Engineer: The target is the UPF0102 protein ALT761_03247 from Alteromonas: MSVLQGNAAENKAVTYLEEQGLTLRCRNYRTKRGELDIVMQDGDTIVCVEVKFRKKSQYGQAAEFVTMKKLQRIQAAFAFYLLDNNFNPASTPLRIDVIAIDGSDLQWLKNIG

The starting binder is a nanobody: EVQLVESGGGVVQPGGSLRLSCAASGFSISNYVLYWYRQAAGIERELIASILDDGDSRYVDSVKGRFTISRDNSENTMYLQMNSLRAEDTGLYYCAARRLPRGFFQPGGMYWGQGTLVTVSS

Predicted complex (target, then binder):
């Protein structure tokens, strides 16, 4: 996937989620151990949003979009994101969502981690 | 039974140093993100440092360059080396742990120690 295609998909995902009431906090938060592609706020919850392309005939299960290795990378980045942004890990709910894009179709898969 | 026990607190003059320890029992820290928090009188606990299972660490600006978090997985213990201590560092220091990869996103999924008191005064 090209950089332009990836940016367009992320923009579409952010726009959709903002229409659903979430607020964008940042994009492309990176550490040595891992990264958060899109970070949104949903009330008190901080949400890492992964944007994935899929072919129309592929799997319907959200869990197939985030491997255990990717989950570990997200968790490592979240640990530092919370500190860097003055959130208390003990009282800040965290979530991973997936926006799956299949041509013109967009599916929001909540809480996949 | 899961336990975290802090030690090493005490009274120290400004500019002095202390080394805090956090000994874990009932679980191996090797699969955990570990934290140091502090609580000054009348305010909420604040996170001051985080250390990942591989030793990579981060600090809030107020302690960066003065404090060093570390871990020794073979001794099942985390440390906080505190140098160049200031009056505003006075408080109760807590260690905390959160498991990777499962349980990380669960609210209230942190284990806590009881705290060790650090007093910086002349």
């Amino acid at each position: 996937m090209s950089v332009l295609q990836g940016n367009a998909a992320e923009n579409k995902a952010v726009t959709y989620l903002e229409e659903q009431g979430l607020t964008l906090r940042c994009r492309n938060y990176r550490t040595k151990r891992g990264e958060l592609d899109i970070v949104m706020q949903d009330g008190d919850t901080i949400v890492c949003v992964e944007v994935k392309f899929r072919k129309k005939s592929q799997y319907g299960q959200a869990a197939e979009f985030v491997t255990m290795k990717k989950l570990q990378r997200i968790q490592a980045a979240f640990a530092f994101y919370l500190l860097d942004n003055n959130f208390n890990p003990a009282s800040t709910p965290l979530r991973i969502d997936v926006i799956a894009i299949d041509g013109s179709d967009l599916q929001w898969l909540k809480n996949i981690g | 039974e899961v336990q975290l026990v802090e030690s090493g607190g005490g009274v120290v003059q400004p500019g002095g140093s202390l080394r805090l320890s956090c000994a874990a029992s009932g679980f191996s820290i090797s699969n955990y993100v570990l934290y140091w928090y502090r609580q000054a009188a009348g305010i909420e606990r604040e996170l001051i440092a985080s250390i990942l299972d591989d030793g990579d660490s981060r600090y809030v600006d107020s302690v960066k360059g003065r404090f060093t978090i570390s871990r020794d997985n073979s001794e099942n213990t985390m440390y906080l080396q505190m140098n160049s201590l200031r009056a505003e560092d006075t408080g109760l220091y807590y260690c905390a742990a959160r498991r990777l990869p499962r349980g990380f996103f669960q609210p209230g999924g942190m284990y806590w120690g009881q705290g060790t008191l650090v007093t910086v005064s002349s």

Where do they meet?

Analyst: The nanobody covers a helical stretch of the target that includes Q75, A79, F80 and L83, the following loop with N88, P89 and A90, and a neighboring segment bearing Y29 and R33. Numbering is sequential along each chain, with no antibody scheme. All structures and binding changes here reflect a model's predictions for each variant, not measurements.

Engineer: Binder Y59, in CDR2, only grazes target L83. Is Y59→F an upgrade over the starting design?

Analyst: Yes, it's a predicted upgrade, and this becomes the working design. Phenylalanine lacks the hydroxyl but grazes target L83 just as lightly, so the contacts don't explain the gain.

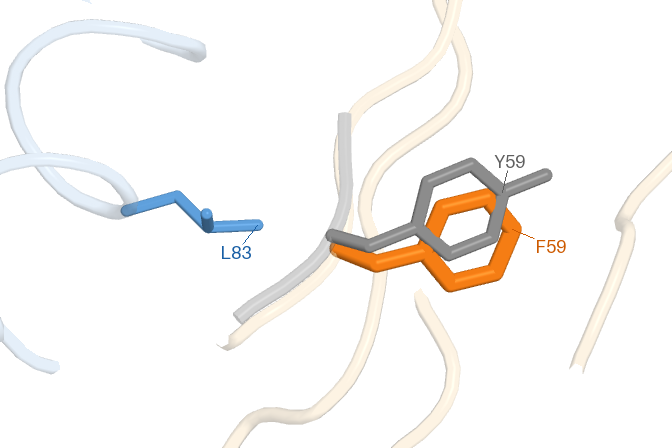
Binder Y59→F beside target L83, with the old side chain gray, the new one orange and the target residue blue. Here and below, any dashes link polar atoms that lie close in one sampled model; the discussion ignores those that don't recur across predictions.

Engineer: Binder S50, also in CDR2, makes only glancing contact with target A79, F80 and L83. If the working design acquires S50→I, which way would binding move?

Analyst: Upward, the model predicts, and the edit is kept. Isoleucine settles against those same residues. They form a nonpolar patch, which in this design probably favors a medium-sized hydrophobic side chain over a small polar one.

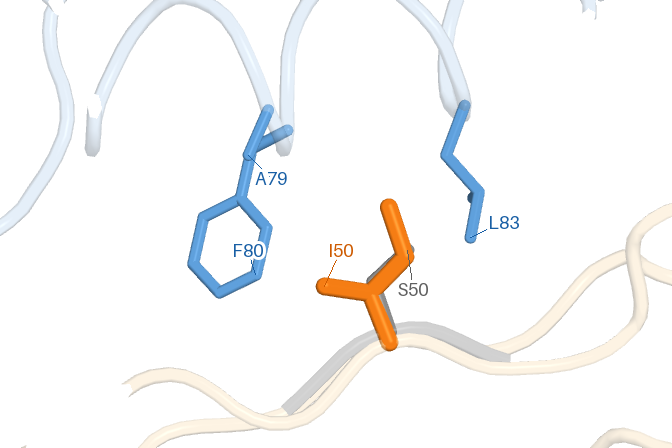
Binder S50→I with target A79, F80 and L83.

Engineer: Binder R58, in CDR2, hydrogen-bonds to target Y29, lies against F80, L83 and D84, and forms a salt bridge with D84. Might R58→K be expected to bind more poorly?

Analyst: No, predicted binding is similar, and R58 stays. Lysine loses the bond to target Y29 but keeps the packing and salt bridge, suggesting that a long, positive side chain matters more than that hydrogen bond.

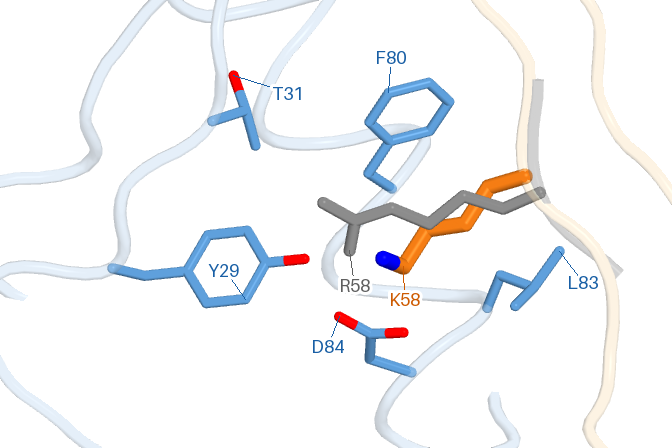
Binder R58→K with target Y29, F80, L83 and D84.

Engineer: Binder L52, in CDR2, rests on target A76 and F80. Is L52→F an upgrade?

Analyst: No, it's a large predicted downgrade, so leucine remains. The model cannot place this nanobody reliably, leaving no new contacts to interpret. The rigid ring may be too bulky for the space against the target helix.

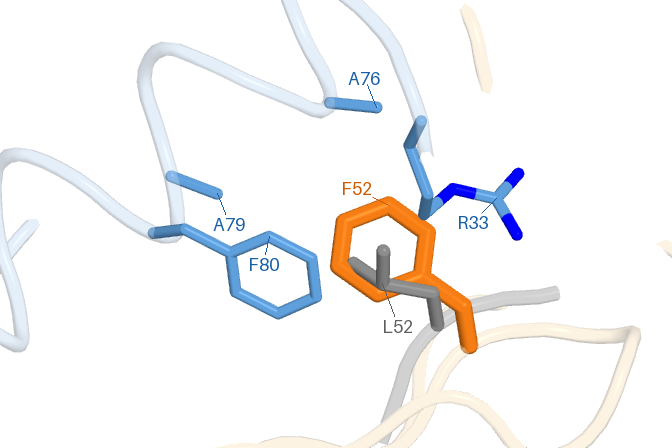
Binder L52→F with target R33, A76, A79 and F80.

Engineer: In CDR3, binder M110 lies across target P89 and A90. Where would M110→V take binding?

Analyst: Sharply downward in the prediction, and the edit is dropped. Valine touches target A90 but not P89, and elsewhere binder P101 loses contact with target L71. A short, branched side chain probably cannot span this loop as flexible methionine does.

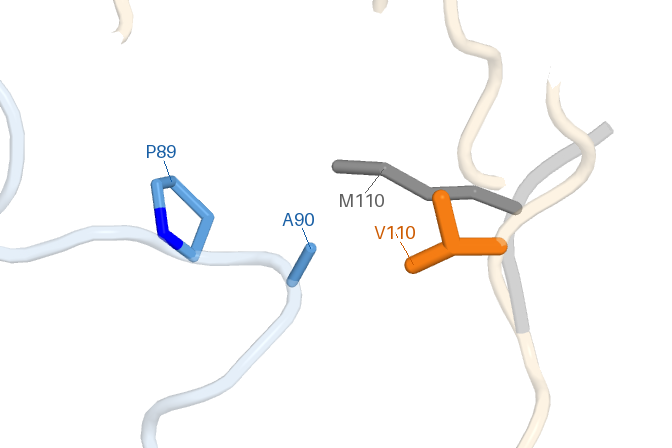
Binder M110→V with target P89 and A90.

Engineer: Binder I50 now covers target A79, F80 and L83. Might I50→Y bind more poorly?

Analyst: Yes, far poorer binding is expected, so I50 stays. No dependable arrangement of the complex emerges. A plausible reading is that the space over this patch admits isoleucine but not a large aromatic ring.

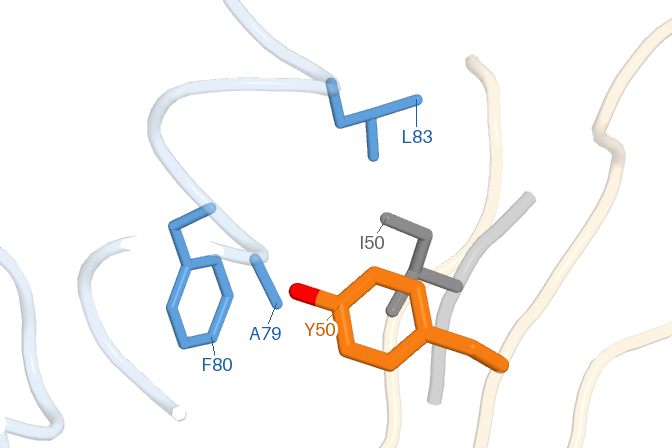
Binder I50→Y with target A79, F80 and L83.

Engineer: Binder R58 still has its polar links to target Y29 and D84 and its packing against F80 and L83. Is R58→Y an upgrade?

Analyst: No, it's a steep computed downgrade, and arginine is retained. The binding geometry is too uncertain to read. Unlike lysine, tyrosine offers no positive charge to target D84, which may account for the difference.

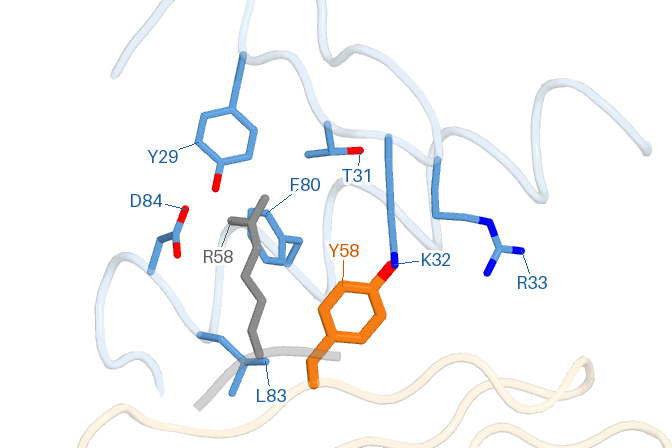
Binder R58→Y with target Y29, R33, F80, L83 and D84.

Engineer: Binder R98, in CDR3, hydrogen-bonds to the backbone of target P89. With R98→V, which direction would binding move?

Analyst: Probably nowhere; the prediction stays flat, and R98 remains. Valine has no lasting contact with the target, while binder L52 picks up target R33. The hydrogen bond seems dispensable, or its loss is offset.

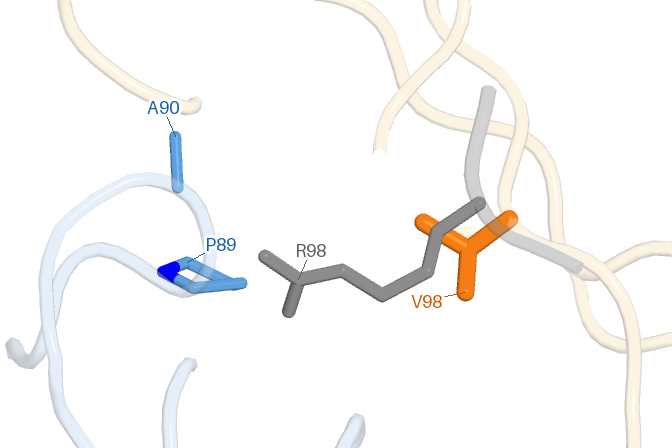
Binder R98→V with target P89 and A90.

Engineer: Binder P101, in CDR3, sits against target M68, L71 and Q72, and its backbone hydrogen-bonds to Q75. Might P101→G bind more poorly?

Analyst: No, it's predicted to bind better, and G101 joins the working design. The backbone bond survives, but proline's packing goes. Binder F104 also loses target F78, A79 and L94, while binder L52 gains target R33. Glycine's flexibility might relieve strain in the loop, though the contacts alone don't explain the improvement.

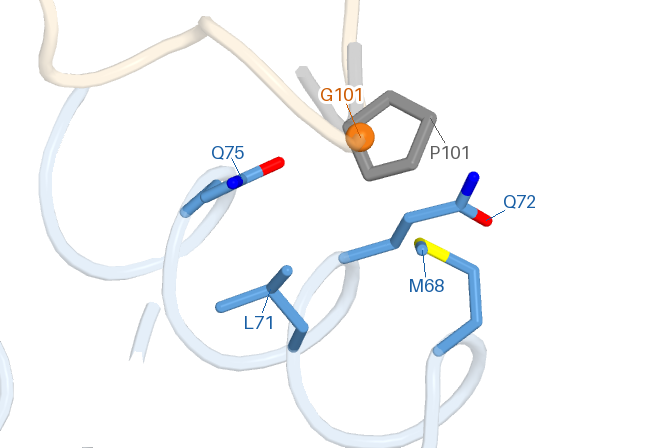
Binder P101→G with target M68, L71, Q72 and Q75.

Engineer: With G101 in place, binder I50 still contacts target A79, F80 and L83. Is the reversal I50→S an upgrade?

Analyst: No, it's a sideways move in the model, and I50 is retained. Serine rests only on target F80, but binder V33 now reaches target A79 and binder V60 reaches target L83. These neighbors may compensate, so isoleucine's advantage appears to depend on the rest of the design.

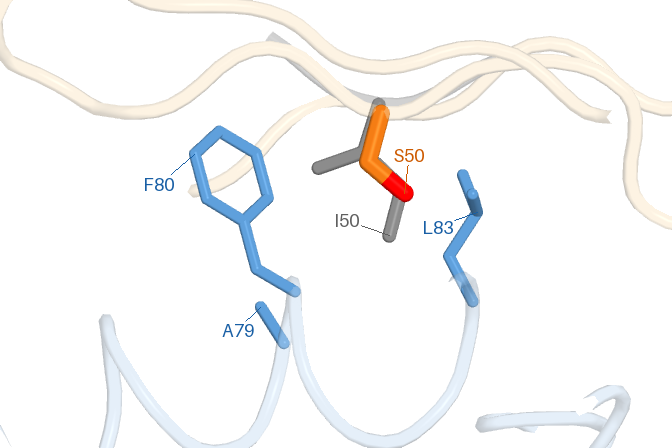
Binder I50→S with target A79, F80 and L83.

Engineer: In this working design, binder R58 bonds to target Y29, pairs with D84 and leans on F80 and L83. Which way would R58→Y move binding now?

Analyst: Far downward again, by prediction, so R58 stays. Tyrosine contacts target F80 and L83 but loses both polar links. Binder I50 also loses target A79 and F80, and binder L52 loses target R33. Since lysine is tolerated, the missing charge and the ring's disturbance of nearby packing are both plausible causes.

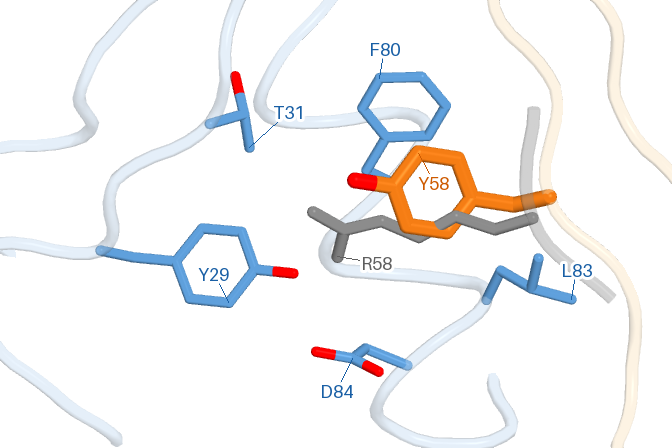
Binder R58→Y with target Y29, T31, F80, L83 and D84.

Engineer: Binder F59 just brushes target L83. Might F59→M bind more poorly?

Analyst: No, similar binding is expected, and F59 stays. Methionine makes the same faint contact, which suggests that an aromatic ring isn't required here.

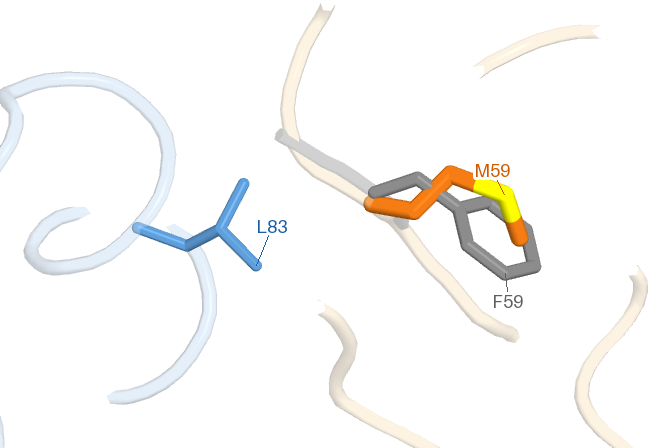
Binder F59→M with target L83.

Engineer: F59→T puts a smaller, polar side chain at that same marginal contact with target L83. Is it an upgrade?

Analyst: No, modelled binding is level, and the working design is unchanged. Threonine also skims target L83, and binder V60 gains contact with that residue. The position seems permissive, perhaps because it has so little contact, although that leaves tyrosine's poorer showing unexplained.

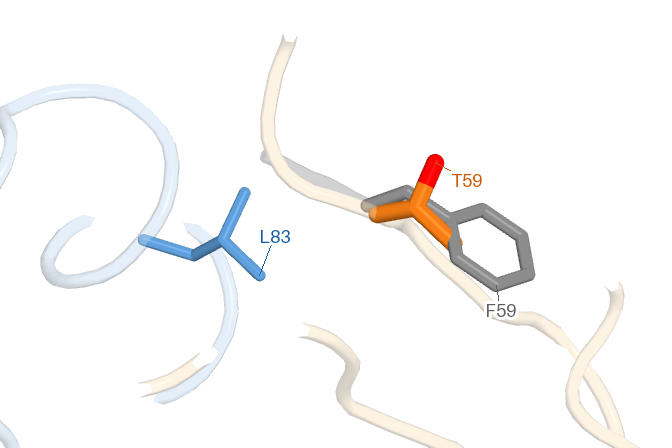
Binder F59→T with target L83.

Engineer: Binder F105, in CDR3, nestles among target Q75, F78, L94 and I96. Where would binding go with F105→W?

Analyst: It's predicted to hold steady, so phenylalanine remains. Tryptophan keeps target Q75 and L94 but trades F78 and I96 for A79. Binder P107 gains target P93, while binder F104 loses target Q75. This largely hydrophobic surface apparently accommodates the bigger ring by rearranging contacts, with no net benefit.

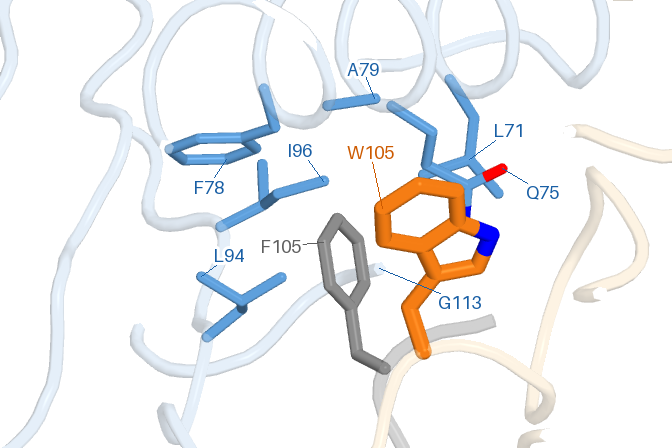
Binder F105→W with target Q75, F78, A79, L94 and I96.

Engineer: Binder R102, in CDR3, scarcely reaches target M68. Might R102→W bind more poorly?

Analyst: No, computed binding is much the same, and R102 stays. Tryptophan lies against target M68, L71 and G113. That extra packing is probably too peripheral to matter, so more contact need not mean a better design.

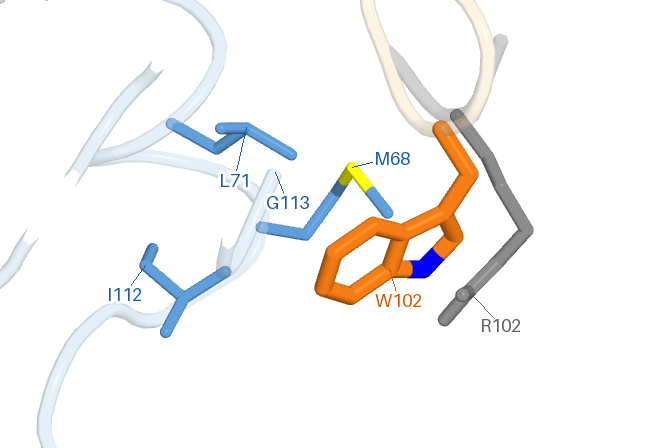
Binder R102→W with target M68, L71, I112 and G113.

Engineer: Next along the loop, binder G103 has no persistent contact with the target. Is G103→S an upgrade?

Analyst: No, it's a predicted sideways move, and glycine stays. Serine doesn't engage the target either. The loop presumably has room for a small side chain here.

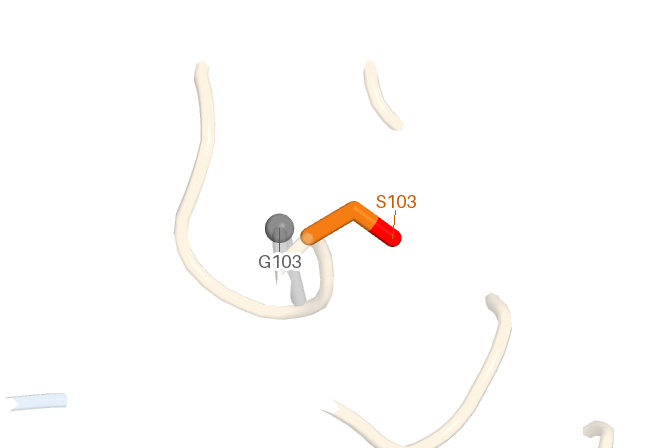
Binder G103→S, with no target residue near enough to be drawn.

Engineer: Binder L100, in CDR3, rests against target Q72 and Q75. If the working design acquires L100→D, which way would binding move?

Analyst: Downward, the model indicates, so leucine is kept. Aspartate only grazes target Q75. Elsewhere, binder L52 loses target R33, while binder D54 forms a salt bridge with it, and binder V60 and F104 gain target L83 and L94 respectively. Leucine probably covers the glutamines' nonpolar stems in a way that a short, charged side chain cannot.

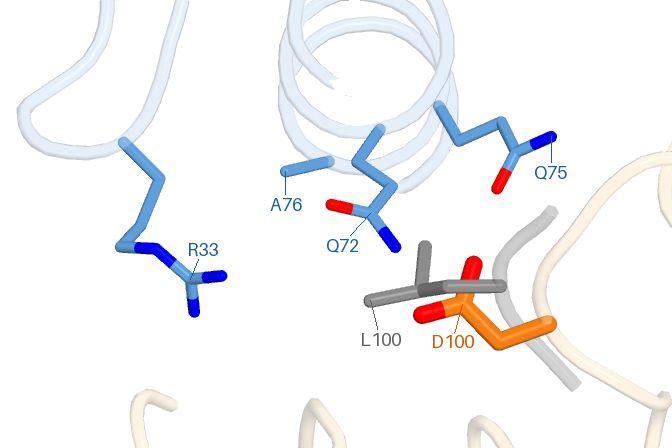
Binder L100→D with target R33, Q72, Q75 and A76.

Engineer: Binder D53, in CDR2, forms a salt bridge with target R33. Might D53→I bind more poorly?

Analyst: Yes, poorer binding is expected, and D53 stays. Isoleucine finds no stable partner on the target. Binder D54 pairs with target R33 instead, and binder V60 gains target L83, but these apparently don't replace a negative charge at position 53.

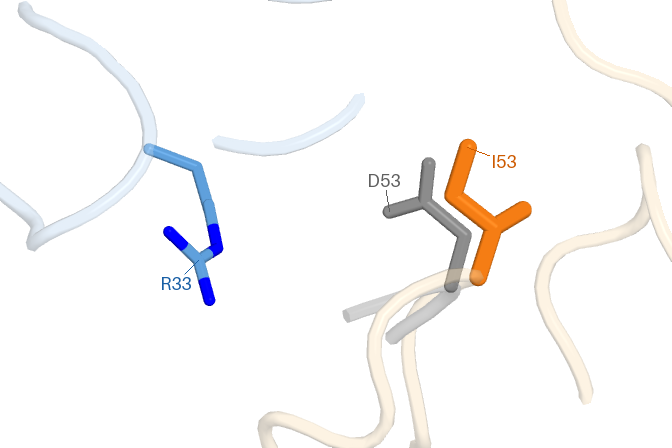
Binder D53→I with target R33.

Engineer: Which design comes out best overall?

Analyst: The one carrying S50→I + Y59→F + P101→G. It is predicted to bind far better than the start, and its interface is modelled with confidence.

Its sequence is: EVQLVESGGGVVQPGGSLRLSCAASGFSISNYVLYWYRQAAGIERELIAIILDDGDSRFVDSVKGRFTISRDNSENTMYLQMNSLRAEDTGLYYCAARRLGRGFFQPGGMYWGQGTLVTVSS

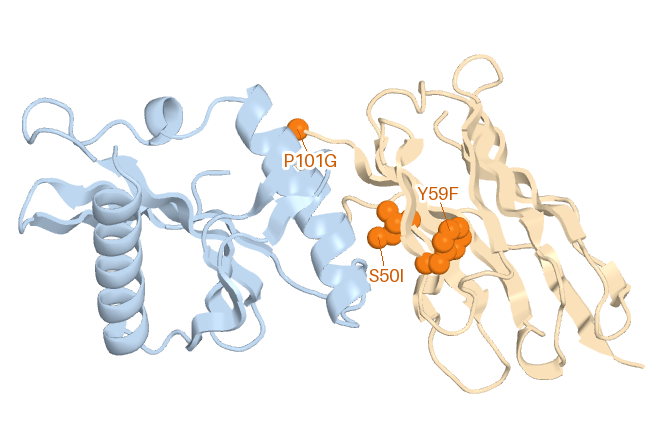
The whole final complex, with the target pale blue, the binder pale orange and the side chains that differ from the start as orange spheres.

Engineer: What does this target want from a binder?

Analyst: The predictions favor moderately sized aliphatic side chains against the target helix at A76, A79, F80 and L83. That means leucine at binder position 52 and isoleucine at 50, although serine does about as well at 50 once G101 is present. Around that patch they favor complementary charges: aspartate at binder 53 for target R33, and arginine or lysine at binder 58 for target D84.

In the binder's CDR3, they favor leucine at 100 against target Q72 and Q75, glycine over proline at 101, and methionine's reach at 110 across target P89 and A90. Either phenylalanine or tryptophan suits binder 105, near target L94. Binder Y35, Y37, L47 and W112 also contact the target's loop from N88 to A90, but no edit tests them.

Binder positions 98, 102 and 103 tolerate the substitutions tried, and 59 does comparably with phenylalanine, methionine or threonine. The predictions argue most strongly against aromatic rings at binder 50, 52 and 58 and against shortening 110 to valine. They also disfavor adding a negative charge at binder 100 or removing the one at 53.